A nanobody against a Cytophagia thioredoxin

The surface this nanobody covered on its target, a thioredoxin from Cytophagia, was a stretch of largely hydrophobic strands flanked by helices, with charged side chains around the rim. We had no affinity measurements, so every structure and binding outcome here was a computed prediction.

Target sequence: MTPINTTPSTVLILFYQTVGIEQCAVFEQLKAQFSNQAKFIMVEVGHNPEVANSFEINTATLPTIVEINNGKETWRHMGAFETNDMIQHLAGFHGQDMMYA

Starting nanobody: EVQLVESGGGLVQPGGSLRLSCTTSTSILDLFIMGWYRQAPGKQRELVASIFYFGFTIYADSMKGRFTISRDNARNTVFLEMNNLTTEDTAVYYCNAKEEVGGYIEESYWGQGTQVTVSS

Structure prediction before any mutation:
Amino acid sequence: MTPINTTPSTVLILFYQTVGIEQCAVFEQLKAQFSNQAKFIMVEVGHNPEVANSFEINTATLPTIVEINNGKETWRHMGAFETNDMIQHLAGFHGQDMMYA
Amino acid sequence: EVQLVESGGGLVQPGGSLRLSCTTSTSILDLFIMGWYRQAPGKQRELVASIFYFGFTIYADSMKGRFTISRDNARNTVFLEMNNLTTEDTAVYYCNAKEEVGGYIEESYWGQGTQVTVSS
């Protein structure tokens, strides 16, 4: 029996508001494909201002994705994103970086 | 519905220490973010510290180095260890939790609060 460890070591957090709500559908698509490799969390910034502030989220650059590995931020993307670009990042399209994570 | 019960508050001398506990009525695995807020008389409620269930922690700048948040998933409990307390730390301390449902962070749940009084 696998102990209930926390999530996978990688967590992706999408910060959004009304402008970025279409991007939630893209993020859900990524979740469906990569849920065994990362936990996908969506945070509406108006409803969760303290979480957004703690990650220093600038509402002018929403949507923003923050990647957390082993409890530390390792990457972020500001502005709209495309499914294929995120797939490349998550799958390690240049391959080898994601293989060892 | 999530119920949160704080304990561990009380009267302490300046320079002293306290450990607050917050126990939840539901599985802590359903509580993506838990945290401590405080409200002093006449002041707005402010964040003290938060912890994501994957271990990421957030502290208000004024709390760094003096306060430590931690979590025991098996006991459905979050702790706040407070050291080097001053009279400025006197407040009601509230436990807060946010559920994650389908990847989305839902509304907050709040405890009733526990009083911390720092006085000589």

Numbering ran sequentially along each chain, rather than by an antibody scheme. A script chose the mutations, all in the nanobody, and each variant was compared with its parent, the best design up to that point.

Variant 1. We began in CDR3 with p.Gly103Gln, where glycine made a backbone-to-backbone hydrogen bond with the target's Met42. Affinity was estimated to be lower than the parent's. Glutamine kept that bond and added others to the target's Glu28 and Lys31, but neighbouring Gly102 lost its backbone bond to Lys31. The loop may have needed glycine's flexibility, and the parent stayed.

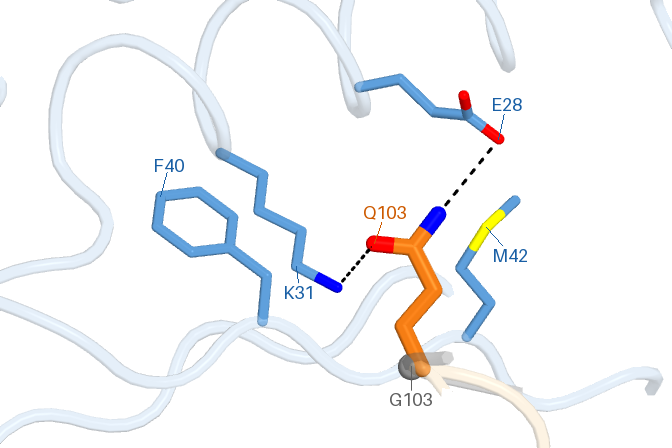
Position 103 with p.Gly103Gln, near target Glu28, Lys31 and Met42; in the close-ups, old side chains are gray, new ones orange and target residues blue. Throughout, dashed lines are the polar contacts of just the one model drawn; the discussion ignores those that don't recur across predictions.

Variant 2. Next came p.Tyr53Phe/p.Ile105Val. Tyr53, in CDR2, lay against the target's Thr7 and Lys39, while Ile105 touched Ile41 and Asn48 and paired with the Met42 backbone. The predicted verdict was improvement. Phe53 met Val11 and Lys39, Val105 kept the pairing and touched Val43, and the nanobody's Phe32 gained Ile13, Val43 and Val51. Trimming these side chains perhaps let the hydrophobic faces settle together, though neither mutation could be credited alone. Both were carried forward.

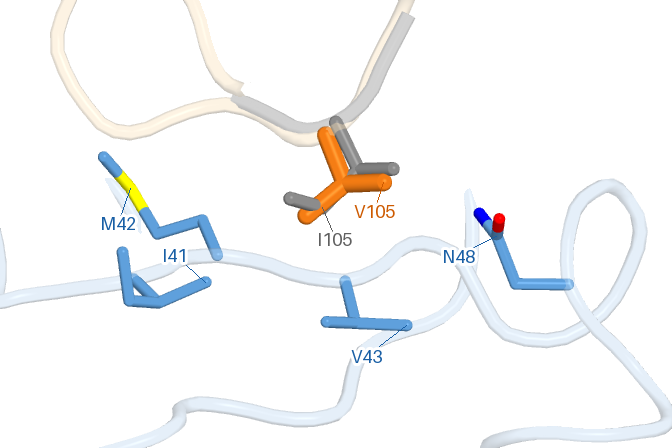
The p.Ile105Val site, with target Ile41, Met42, Val43 and Asn48.

Variant 3. In p.Ile58Asn, the outgoing isoleucine rested on the target's Ser54. With this mutation, modelled binding improved. Asparagine kept the contact and added a hydrogen bond, and the nanobody's Phe52 also reached Ser54. A polar partner probably suited the serine's hydroxyl better, and this became the parent.

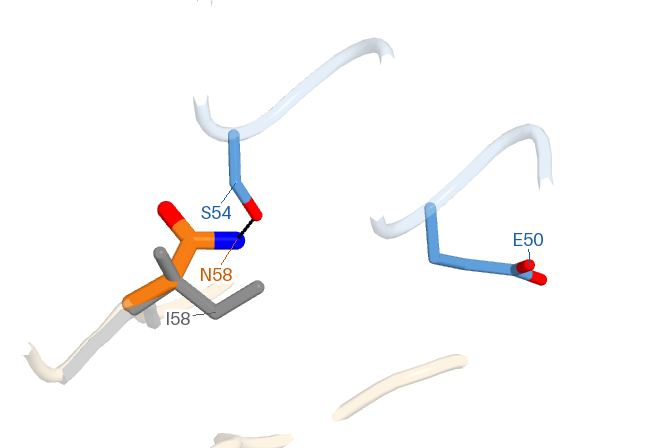
The p.Ile58Asn site, with target Glu50 and Ser54.

Variant 4. In p.Phe54Leu/p.Glu106Ile, Phe54 had nestled among the target's Ile13, Phe55, Ile68 and Gly71, whereas Glu106 had no lasting contact. The variant was predicted to bind far less strongly than the parent. Leucine reached only Val11 and Ile68, Ile106 found no steady partner, and the nanobody's Tyr104 lost its packing against Glu28. Poorer filling of the hydrophobic patch was the likelier cause, and the pair was dropped.

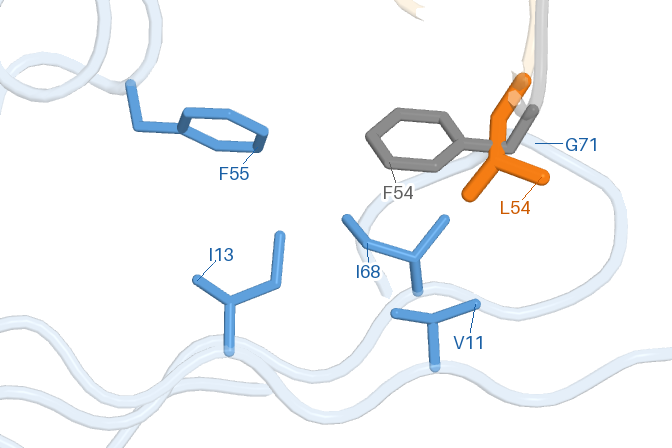
The p.Phe54Leu site, with target Val11, Ile13, Phe55, Ile68 and Gly71.

Variant 5. Then came p.Ile33Val/p.Phe56Leu. Ile33, in CDR1, leaned on the target's Val51, and Phe56 only grazed Ser54. Estimated affinity was higher than the parent's. Val33 merely brushed Val51, Leu56 skimmed Phe55 and Gly71, and the nanobody's Lys98 gained contact with Val51. Less bulk may have eased the fit, but these contacts explained little. Both mutations joined the parent.

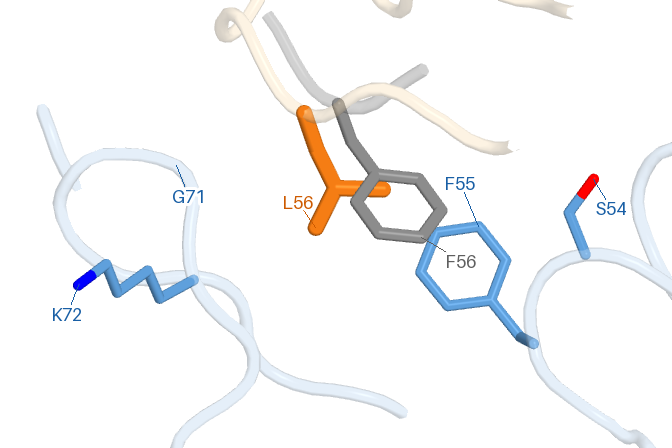
The p.Phe56Leu site, with target Ser54, Phe55 and Gly71.

Variant 6. In p.Phe54Leu/p.Asn58Ile, Phe54 had covered the target's Val11, Ile13, Phe55 and Ile68, and Asn58 had hydrogen-bonded to Ser54. The computed verdict was severe impairment. Leucine held only Val11, and isoleucine touched Ser54 without the bond. Reversing an earlier gain probably contributed, but a second large loss involving Leu54 suggested that the ring mattered. Neither mutation was kept.

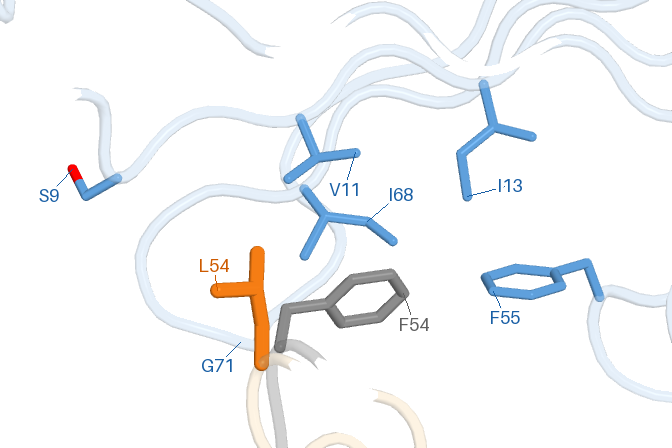
The p.Phe54Leu site, with target Val11, Ile13, Phe55 and Ile68.

Variant 7. With p.Glu99Lys/p.Glu100Asp we returned to CDR3. Glu99 had no stable partner, while Glu100 formed a salt bridge with the target's Lys39 and touched Ile41. Predicted binding held roughly steady. Lys99 remained unengaged, the shorter Asp100 kept Ile41 but lost the bridge, and the nanobody's Phe53 slipped off Ile41. The bridge apparently contributed little, and the parent stood.

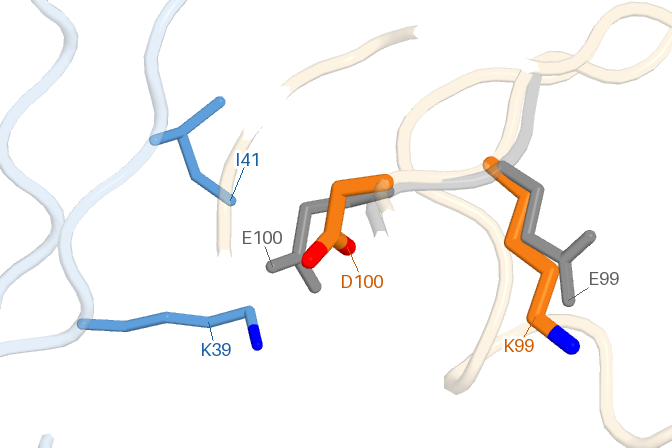
The p.Glu99Lys/p.Glu100Asp sites, with target Lys39 and Ile41.

Variant 8. Here p.Glu100Asp came alone, replacing the same partner of the target's Lys39 and Ile41. The variant was expected to bind about as strongly as the parent. The salt bridge and the Phe53 contact with Ile41 again disappeared, while the nanobody's Val105 gained a backbone hydrogen bond to Asn48. Water competes for charges at an interface's rim, which could explain the small cost. Glu100 stayed.

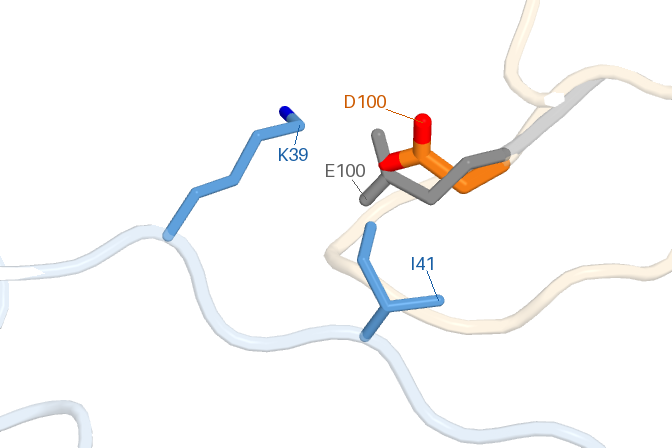
The p.Glu100Asp site, with target Lys39 and Ile41.

Variant 9. The pair p.Phe52Gln/p.Phe53Arg replaced two CDR2 rings. Phe52 had lain on the target's Val51, Ser54 and Phe55, and Phe53 on Val11, Lys39 and Ile41. Affinity was estimated to be far below the parent's. No reliable binding arrangement emerged, so new contacts could not be read. Polar side chains presumably suited this greasy surface poorly, and the variant was discarded.

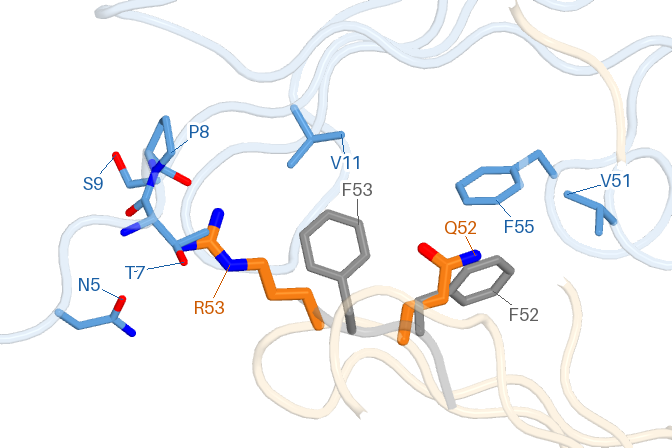
The p.Phe52Gln/p.Phe53Arg variant laid onto the parent's pose, near target Val11, Val51 and Phe55.

Variant 10. In p.Phe32Arg/p.Glu100Gly, Phe32 had sat among the target's Ile13, Ile41, Val43 and Val51, and Glu100 had engaged Lys39 and Ile41. The prediction was a large impairment. Again the nanobody could not be placed with confidence. Since the salt bridge had seemed dispensable, a charge in that hydrophobic cluster was the main suspect, although glycine might also have loosened CDR3. The parent remained.

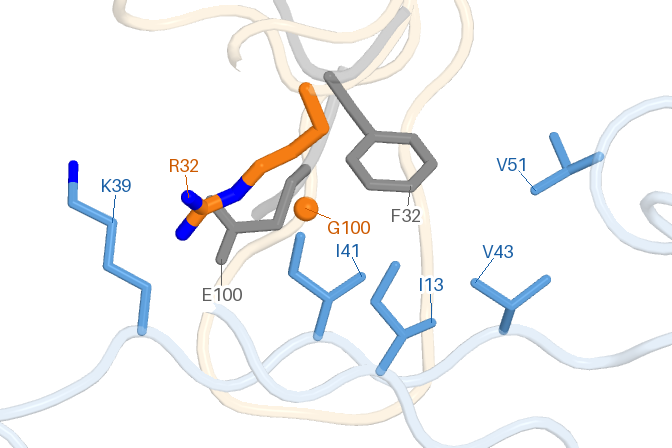
The p.Phe32Arg/p.Glu100Gly sites, with target Ile13, Lys39, Ile41, Val43 and Val51.

Variant 11. The mutation p.Tyr104Phe took the hydroxyl from a residue that touched the target's Tyr16, Glu28 and Met42 and hydrogen-bonded to Glu28. Modelled binding stayed about level. Phenylalanine lost Glu28 but kept Tyr16 and Met42, suggesting that the ring did most of the work. Tyrosine was retained.

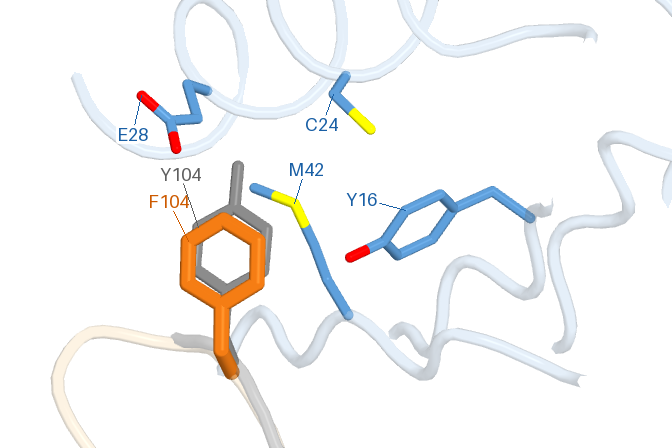
The p.Tyr104Phe site, with target Tyr16, Cys24, Glu28 and Met42.

Variant 12. In p.Asn58His, the original asparagine touched and hydrogen-bonded to the target's Ser54. Predicted binding was about as strong as the parent's. Histidine kept the contact without the bond, so asparagine's advantage over isoleucine may have come from polarity more than from that particular bond. Asn58 stayed.

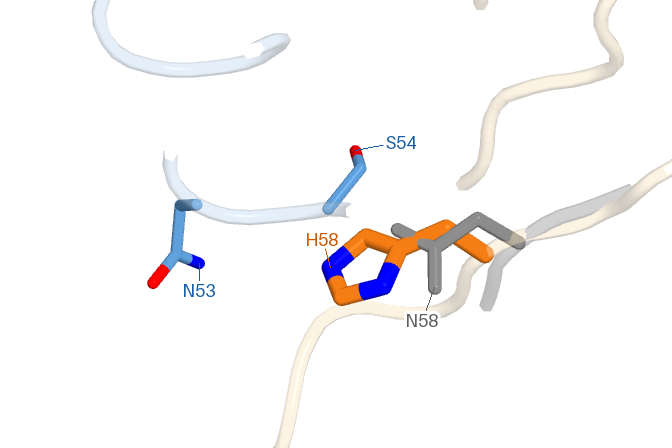
The p.Asn58His site, with target Asn53 and Ser54.

Variant 13. With p.Tyr104Trp we revisited the tyrosine that engaged the target's Tyr16, Glu28 and Met42. Estimated affinity was close to the parent's. Tryptophan kept Tyr16 and Met42 and exchanged Glu28 for Cys24. The site seemed to accept aromatic rings of different sizes, and the parent was unchanged.

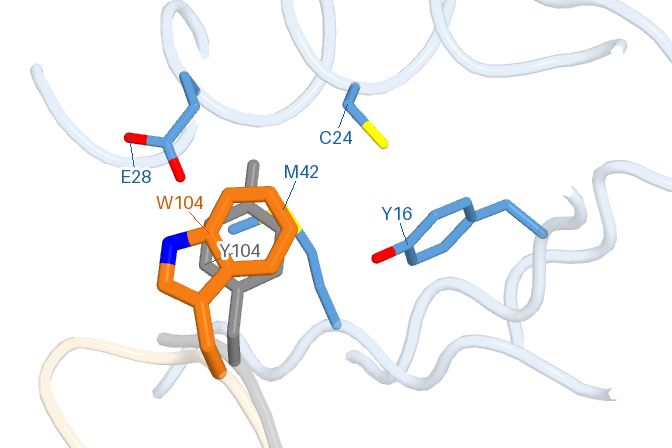
The p.Tyr104Trp site, with target Tyr16, Cys24, Glu28 and Met42.

Variant 14. In p.Ser50Lys/p.Phe52Asp, Ser50 had scarcely reached the target's Ser54, while Phe52 had covered Val51, Ser54 and Phe55. The computed verdict was a steep loss of binding. Lys50 hydrogen-bonded to Ser54 and the Glu50 backbone, but Asp52 only brushed Phe55, and the nanobody's Lys98 lost Val51. The new polar bonds apparently could not replace the ring's packing, and both mutations were dropped.

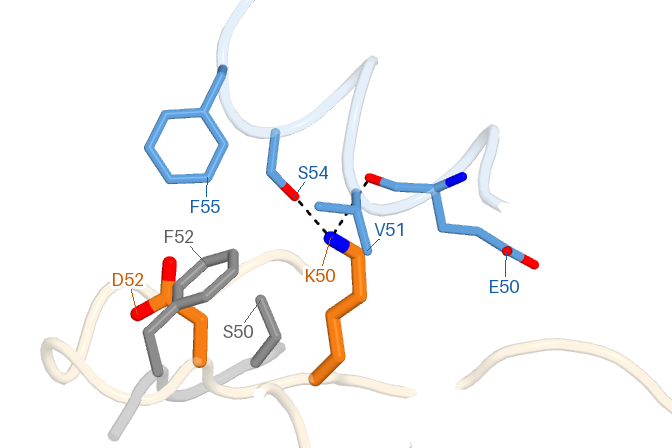
The p.Ser50Lys/p.Phe52Asp sites, with target Glu50, Val51, Ser54 and Phe55.

Variant 15. The pair p.Phe52Trp/p.Val105Thr changed that same ring on the target's Val51, Ser54 and Phe55, plus the valine that touched Val43 and paired with Met42. Predicted binding weakened greatly. Trp52 reached Ile13, Val51 and Phe55, but Thr105 made no lasting contact. The nanobody's Phe32 lost Ile13 and Val51, and Asn58 lost its hydrogen bond. Crowding by tryptophan, threonine's polarity, or both could have been responsible. Neither was kept.

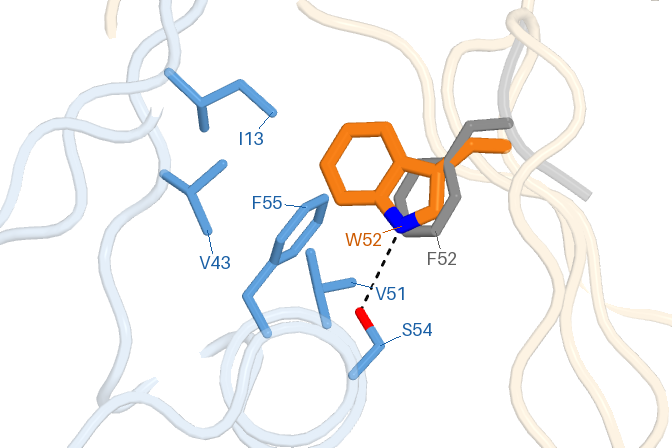
The p.Phe52Trp site, with target Ile13, Val43, Val51, Ser54 and Phe55.

Variant 16. In p.Leu56Lys, the leucine had only skimmed the target's Phe55 and Gly71. The variant was expected to bind much as the parent did. Lysine lay against Phe55 and hydrogen-bonded to the Ser54 backbone. This position was probably exposed enough to tolerate a charge, and Leu56 stayed.

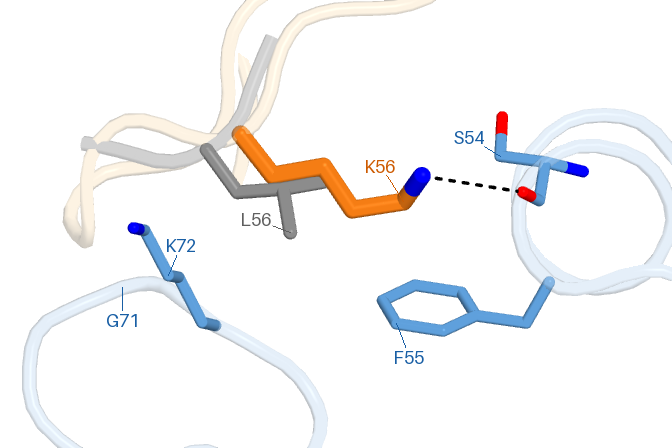
The p.Leu56Lys site, with target Ser54, Phe55 and Gly71.

Variant 17. In p.Glu100Asp/p.Glu106Ile, Glu100 had contacted the target's Lys39 and Ile41, and Glu106 had no steady partner. Affinity was estimated to be near the parent's. The contacts shifted as with Asp100 alone, and Ile106 stayed unengaged. Its apparent neutrality pointed further to Leu54 as the problem in variant 4. The parent was kept.

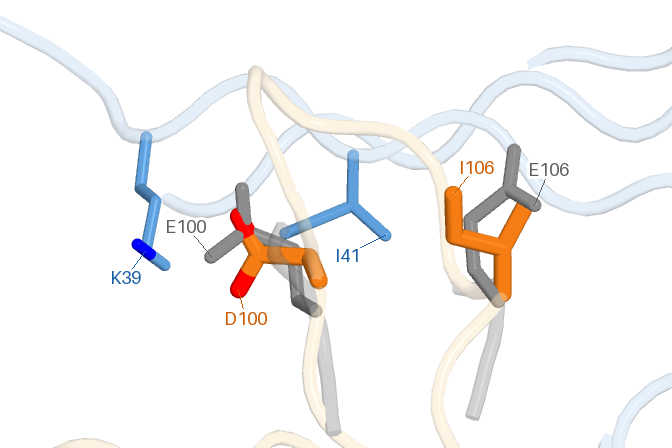
The p.Glu100Asp/p.Glu106Ile sites, with target Lys39 and Ile41.

The best design overall was therefore variant 5, carrying p.Ile33Val/p.Tyr53Phe/p.Phe56Leu/p.Ile58Asn/p.Ile105Val. It had a confidently modelled interface and was predicted to bind far better than the starting nanobody.

Final nanobody: EVQLVESGGGLVQPGGSLRLSCTTSTSILDLFVMGWYRQAPGKQRELVASIFFFGLTNYADSMKGRFTISRDNARNTVFLEMNNLTTEDTAVYYCNAKEEVGGYVEESYWGQGTQVTVSS

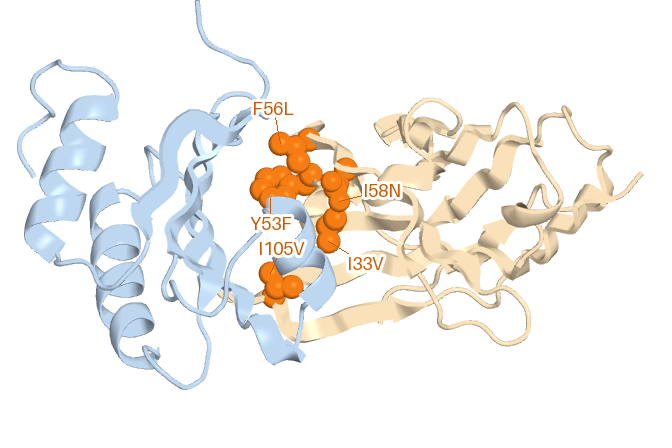
The whole final complex, with the target pale blue, the nanobody pale orange and side chains that differ from the start as orange spheres.

So what did this target want? The predictions favored phenylalanines at nanobody positions 32, 52, 53 and 54, covering the target's Val11, Ile13, Ile41, Val43, Val51, Phe55 and Ile68. In CDR3 they favored Gly103 and a small hydrophobic residue at 105, both pairing with the Met42 backbone, with an aromatic ring at 104. Opposite the target's Ser54, they preferred a polar residue at 58. Nanobody positions 56, 99, 100 and 106 tolerated some change.

The things to avoid, on these predictions, were polar or charged residues in the phenylalanine cluster, leucine at 54 and possibly tryptophan at 52, although each was tested only alongside another mutation. Extra hydrogen bonds did not make up for replacing Gly103 or for giving up hydrophobic packing.